Mutations in a minibinder against an Alicyclobacillus herbarius Hsp20

The target is an Hsp20/alpha crystallin family protein from Alicyclobacillus herbarius.

Target sequence: MSRAAGPGIPGMWNPFGENVGASPQTTGYPPVDVYETKHEVIVIFELPGLHRAGDVRLAVYPDRLEVRGEIVRRYDGLSGREPVISERRIGSFERVVLLPSRVRKQHARAHYRQGLLEVRLIKEGKTGETDANVIDVDFL

Starting binder sequence: GKVLETYIEDGLLHLTVEDENGDLVIYITPEIKPEDRQYYYYDEDYYYEYKDYTDENGNEYSIPIPVFYNEQ

Structure prediction before any mutation:
């Protein structure tokens, strides 16, 4: 019944060519959105099921953000049962996110809420990172 | 905020806390003692406000949070 190429038109434009959204940058886990502001790069990972501090590690580089960790299945009262259907992503993960602007390695902060890990990174200055001026917070 | 985990990597403090809402917050920051924060540098585009944390062992952490001038 099914042809090798299926019902699509194999010899011309491939109506499923866009399905090659399996490019390495877009098929990794966890899913990610990246935003920019004037001063920051903001990276948002979809990571349901993190429960404790050691479940995720971040490593910041000027041109990329690495995330790794592990999602553990935890349903109190169901321990020892096998799921009848098991489609959730659980287990270890690692993703490298290329950044649209260079960032500083320090002063990163992340907030995990409702299954989203929001990471805020400070962009480098125009001429590379310069020391802050000598005026400290007390003069502001 | 309750300190859940700390470690040093690449000369930077990694600090994970549980905030007042129960959310996990992770900082990657230079280690700054509370007594030194008034001398910490800031960029022309922002200054730092500090959040302080104390862990179960009495160790204190002062985390600089950038505050950007005039916009976001």
């Amino acid at each position: 019944m099914s042809r090798a190429a299926g019902p699509g038109i194999p010899g011309m434009w491939n109506p499923f060519g866009e399905n090659v959204g399996a490019s390495p940058q877009t098929t990794g886990y966890p899913p990610v959105d990246v935003y920019e502001t004037k001063h920051e790069v903001i990276v948002i990972f979809e990571l349901p099921g993190l429960h404790r501090a050691g479940d995720v590690r971040l490593a910041v580089y000027p041109d990329r953000l690495e995330v790794r960790g592990e999602i553990v299945r935890r349903y109190d009262g169901l321990s020892g049962r096998e799921p009848v259907i098991s489609e959730r992503r659980i287990g270890s993960f690692e993703r490298v996110v290329l950044l649209p602007s260079r960032v500083r390695k320090q002063h990163a902060r992340a907030h995990y809420r409702q299954g989203l890990l929001e990471v805020r990174l400070i962009k480098e200055g125009k001429t590379g990172e310069t020391d802050a001026n000598v005026i400290d917070v007390d003069f502001l | 905020g309750k300190v859940l985990e700390t470690y040093i990597e690449d000369g930077l403090l990694h600090l994970t806390v549980e905030d007042e809402n129960g959310d996990l917050v992770i900082y990657i920051t230079p280690e700054i003692k509370p007594e030194d924060r008034q001398y910490y540098y800031y960029d022309e585009d922002y200054y730092y406000e500090y959040k302080d944390y104390t862990d179960e062992n009495g160790n204190e952490y002062s985390i600089p949070i950038p505050v950007f001038y005039n916009e976001q």

All structures and effects described here come from computed predictions, and none has been measured.

1. Does L24F, in the binder's third strand, leave predicted binding unchanged? Yes, essentially. Leu24 rests against the target's Arg52, whereas the larger phenylalanine meets target Leu50 and Tyr112. Both keep a backbone hydrogen bond to Tyr112, so the mutation seems to trade one side-chain contact surface for another of similar value. The starting design remains the incumbent, the best so far.

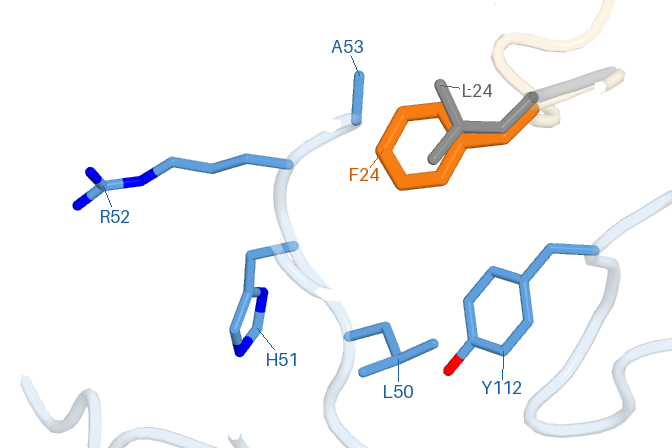
L24F near target Leu50, Arg52 and Tyr112, with the old side chain gray, the new one orange and the target's residues blue. In every panel, a dashed line is a polar contact in that particular model; a bond that most other predictions lack is treated as absent in the text.

2. How does predicted affinity respond to E71I, in the binder's C-terminal loop? It holds steady. Glu71 forms a salt bridge with target Lys38 and a hydrogen bond with target His39. Isoleucine can make neither and only grazes His39. Meanwhile, binder Tyr41 gains contact with target Ile135 and Val137. Either this compensates or the polar bonds from position 71 are worth little. The incumbent stays.

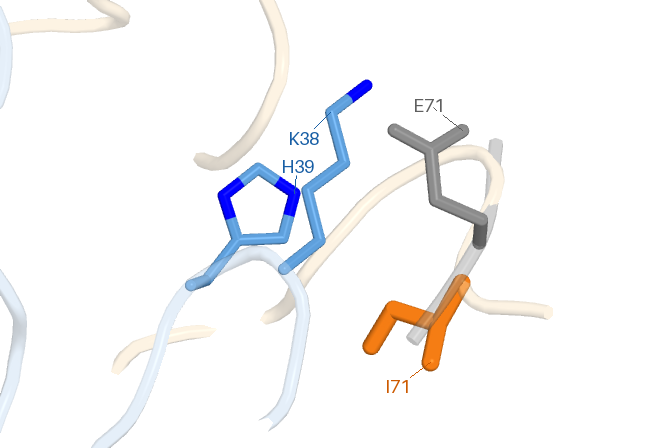
E71I beside target Lys38 and His39.

3. How would you characterise the impact of E44Y on the modelled bound state? It is practically unaltered. Neither glutamate nor tyrosine at this binder loop position holds a lasting contact with the target. Nearby, binder Asp45 gains a salt bridge to target Lys38 and binder Tyr48 reaches target Val134, without a net benefit. Glu44 is kept.

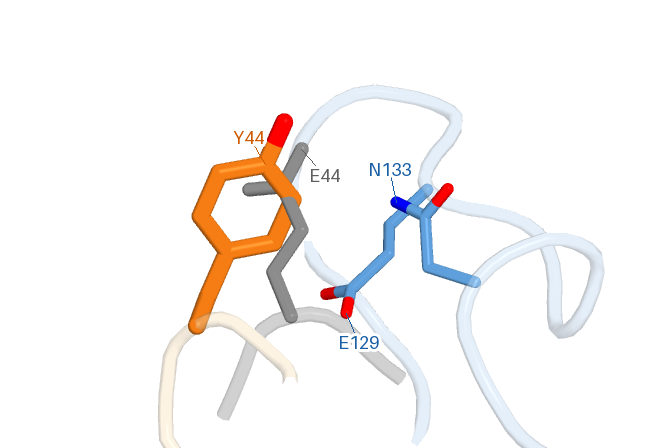
E44Y with target Glu129 and Asn133.

4. Is binding predicted to stay the same with T16V, in the binder's second strand? Yes, about the same. Threonine and valine have similar branched shapes, and both sit against Ala53 in a target helix. Alanine's methyl group offers a hydroxyl no partner, and replacing that hydroxyl with another methyl apparently adds little. The starting design is still the incumbent.

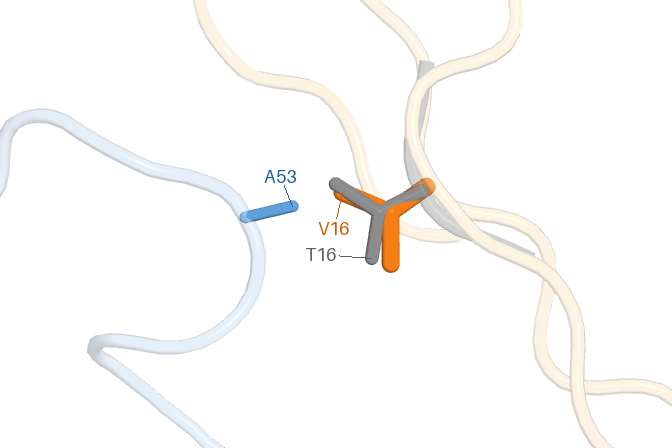
T16V next to target Ala53.

5. What happens to predicted affinity with N70D, in the binder's C-terminal loop? It rises. Asn70 has no stable partner on the target, but Asp70 forms a salt bridge with target Lys38 and both touches and hydrogen-bonds to target His39. The two side chains are nearly the same size, so the negative charge is the likely cause, drawing this end of the binder to the target loop. Binder Phe68 also gains contact with target Ile122, binder Glu71 with target His39, and binder Tyr39 with target Val137, while binder Pro66 leaves target Arg109. This design becomes the incumbent.

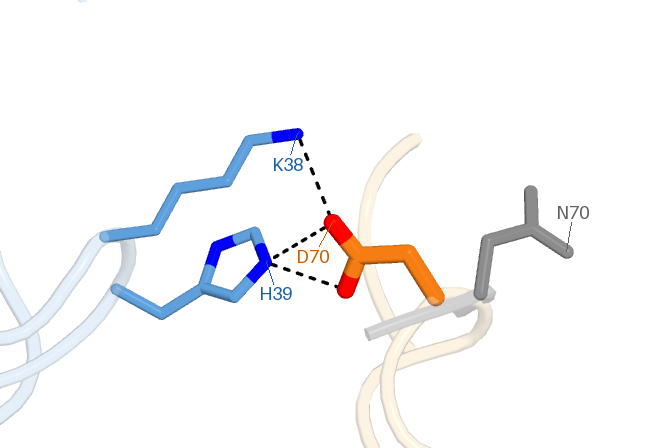
N70D beside target Lys38 and His39.

6. What does F68T, in the binder's fifth strand, do to the modelled bound state? It destabilises it. The Phe68 ring lies against target His39, Glu40 and Ile122, while the short threonine reaches only His39. Binder Asp70 and Glu71 also stop resting against that histidine, and binder Tyr46 loses its hydrogen bond to target Arg104, though it gains contact with Ile122. A large ring probably fills this site and helps position the neighbouring loop. The incumbent keeps Phe68.

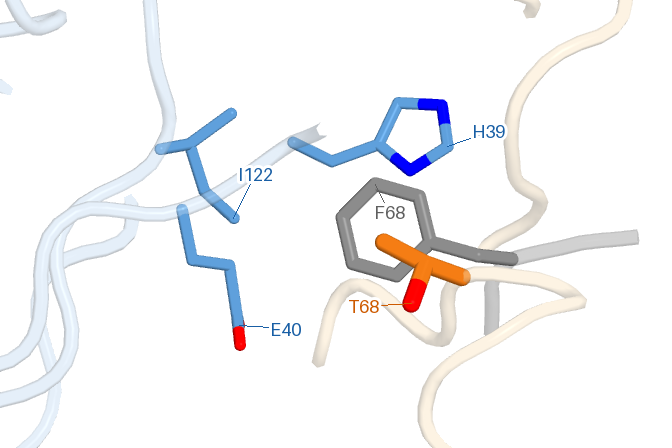
F68T among target His39, Glu40 and Ile122.

7. Does Y41E, in a binder loop, leave predicted binding unchanged? No, it goes up. Tyr41 touches Asn133 and Val134 near the target's C-terminus, whereas Glu41 settles on no target residue. Elsewhere, binder Asp23 gains a salt bridge to target Arg113. These contacts do not clearly explain the improvement, although extra negative charge may suit a target surface rich in arginine and lysine. The new incumbent carries both N70D and Y41E.

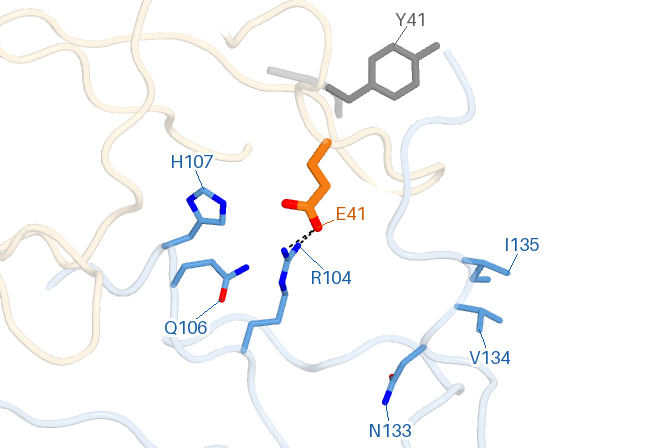
Y41E with target Arg104, His107, Asn133 and Val134.

8. How does predicted affinity change with Y42E, the next position in that loop? It stays level. Tyr42 leans on Leu140, the last residue of the target chain, and glutamate gives up that contact without finding another. The salt bridge from binder Asp23 to target Arg113 also disappears. Neither interaction seems essential, and a further acid in this loop brings no benefit. The incumbent is retained.

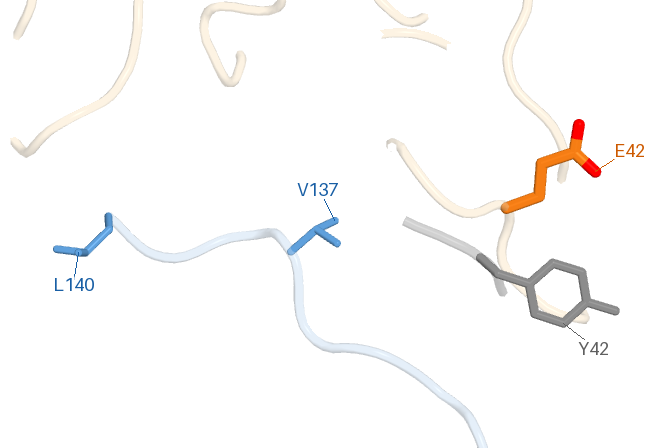
Y42E near target Val137 and Leu140.

9. How does the modelled bound state fare with Y50W, in the binder's fourth strand? It is much as before. Neither ring engages the target, so the larger tryptophan adds no contact surface. Target His107 loses its contact with binder Pro30 and its hydrogen bond with binder Tyr48, which suggests some tolerance in how that histidine is held. Tyr50 stays.

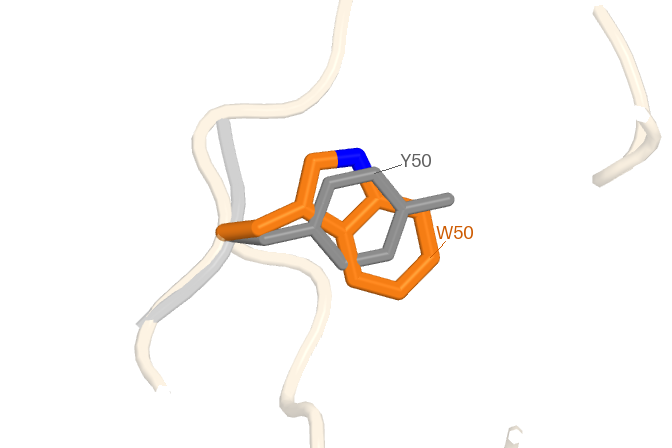
Y50W, with no target residue close enough to be drawn.

10. Is predicted binding unaffected by L15M, in the binder's second strand? Yes, near enough. One hydrophobic side chain replaces another at a position where neither has a persistent target contact. Binder Tyr46 picks up target Ile122, and the bridge from binder Asp23 to target Arg113 drops out, with no overall effect. The incumbent stands.

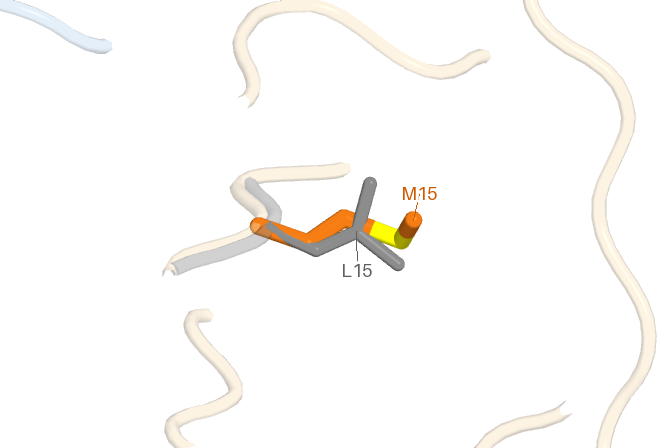
L15M, with no target residue in range to be shown.

11. Describe the change in predicted affinity from Q38E, in a binder loop. There is little or none. Binder residue 38 stays clear of the target as either glutamine or glutamate, so the new charge has no partner. The salt bridge between binder Asp23 and target Arg113 is again absent. Making the binder more negative is evidently not enough in itself, and Gln38 is kept.

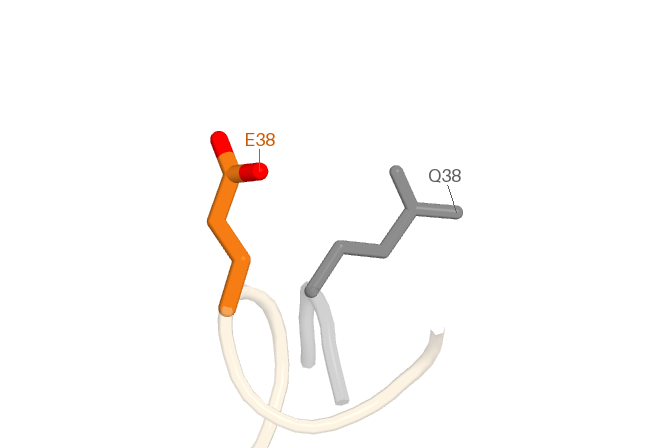
Q38E, with no target residue near enough to appear.

12. How would you characterise the effect of F68Y on the modelled bound state? It is essentially unaltered. Tyrosine keeps the fifth strand's ring against target His39 and Glu40 and adds a hydrogen bond to Glu40, but loses target Ile122. Binder Glu41 gains a hydrogen bond to target His107, binder Pro66 shifts from His107 to target Arg109, and binder Glu71 leaves His39. Set beside F68T, this suggests that the ring's bulk matters more than a hydroxyl or the particular contact with Ile122. The incumbent is not displaced.

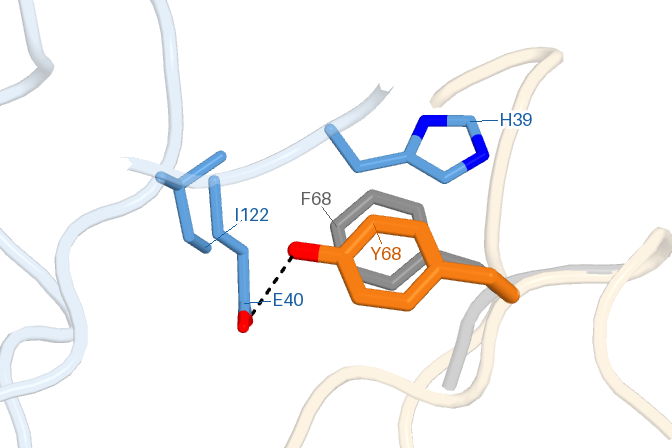
F68Y among target His39, Glu40 and Ile122.

13. Does E5Q, in the binder's first strand, leave predicted binding where it was? Yes, roughly. Glu5 touches target Ala53 and forms a salt bridge with target Arg57. Neutral glutamine keeps only the alanine contact, but binder Glu9 now pairs with the arginine and may stand in for the lost charge. The bridge from binder Asp23 to target Arg113 is lost too. Glu5 remains in the incumbent.

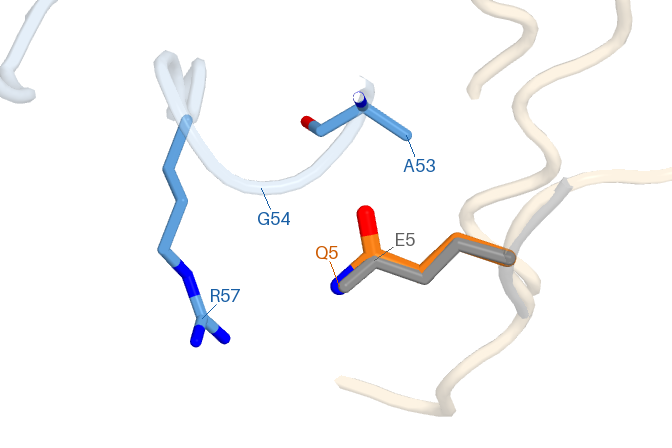
E5Q near target Ala53, Gly54 and Arg57.

14. What becomes of predicted affinity with D23P, in the binder's third strand? It holds steady. Asp23 lies against target His111 and Arg113, hydrogen-bonding to the first and forming a salt bridge with the second. Proline can do neither and touches target Tyr112 instead, as does binder Leu24. Binder Asn21 takes up contact with His111 and makes a backbone hydrogen bond to Arg113, while binder Leu4 loses target Ala53. The local rearrangement probably makes up for the missing aspartate. The incumbent stays.

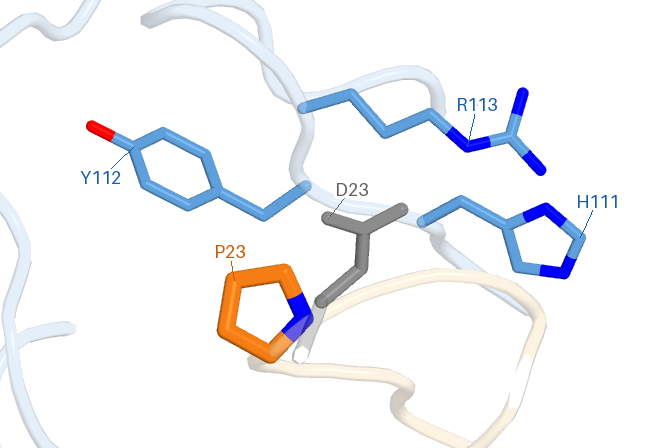
D23P beside target His111, Tyr112 and Arg113.

15. What impact does D23E have on the modelled bound state? Hardly any. Glutamate is one carbon longer than aspartate, yet reproduces its contacts, including the hydrogen bond to target His111 and the salt bridge to target Arg113. Those long or rotatable target side chains can presumably accommodate either acid. Far away, binder Phe68 loses contact with target Glu40 at no evident cost. Asp23 is kept.

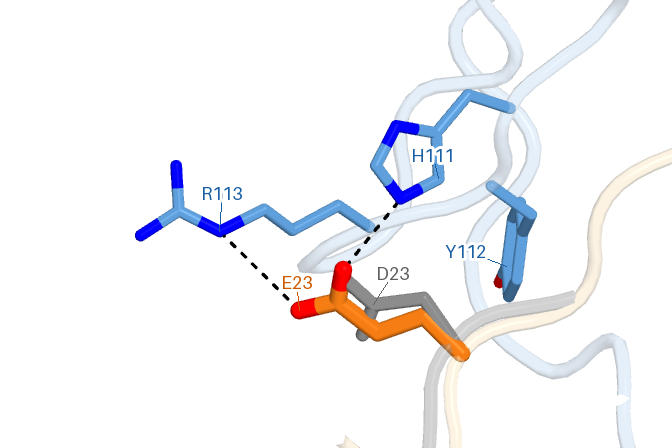
D23E beside target His111, Tyr112 and Arg113.

16. Is binding predicted to stay the same with E5R? Yes, about the same. Reversing this first-strand charge removes the salt bridge and puts a positive group close to target Arg57. The long arginine side chain also lies along target Ala53, Gly54 and Arg57, which may offset the repulsion. Binder Asp23 again loses its bridge to target Arg113. With acidic, neutral and basic residues performing alike, charge at position 5 seems to matter little. The incumbent stands.

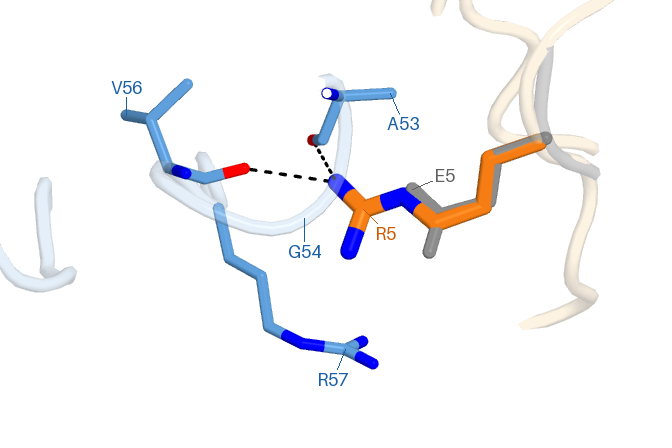
E5R near target Ala53, Gly54, Val56 and Arg57.

The best design overall is the seventh, which carries Y41E and N70D. It is predicted to bind better than the starting design, and its interface is modelled with confidence.

Final binder sequence: GKVLETYIEDGLLHLTVEDENGDLVIYITPEIKPEDRQYYEYDEDYYYEYKDYTDENGNEYSIPIPVFYDEQ

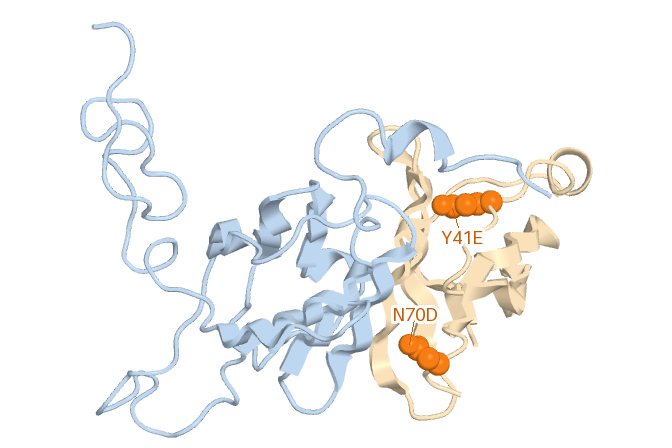
The whole final complex, with the target pale blue, the binder pale orange and the side chains that differ from the start as orange spheres.

In the models, the centre of the interface is a strand pairing. Binder Leu24, Ile26 and Ile28 make backbone hydrogen bonds along the target strand from His107 to Tyr112, and Ile28 sits against target Leu58 and Ala108. Binder Pro30, Tyr48, Pro64 and Pro66 surround target His107. Of these binder positions only 24 was varied, accepting leucine or phenylalanine, so their importance is inferred from the structure.

The clearest preferences lie around target Lys38, His39 and Glu40. Here the predictions favor an aromatic ring at binder position 68, either phenylalanine or tyrosine, and aspartate at 70 to engage the lysine and histidine. They also favor glutamate over tyrosine at binder position 41, for reasons the contacts leave open. Binder positions 5, 16, 23, 42 and 71 touch the target but tolerate the replacements tried.

The predictions argue against shrinking the ring at 68 to a small side chain such as threonine. They give no reason to add bulk at 44 or 50, or acid at 38 or 42. Nor do they reward every salt bridge, since those to target Arg57 and Arg113 can be lost with little change in predicted binding.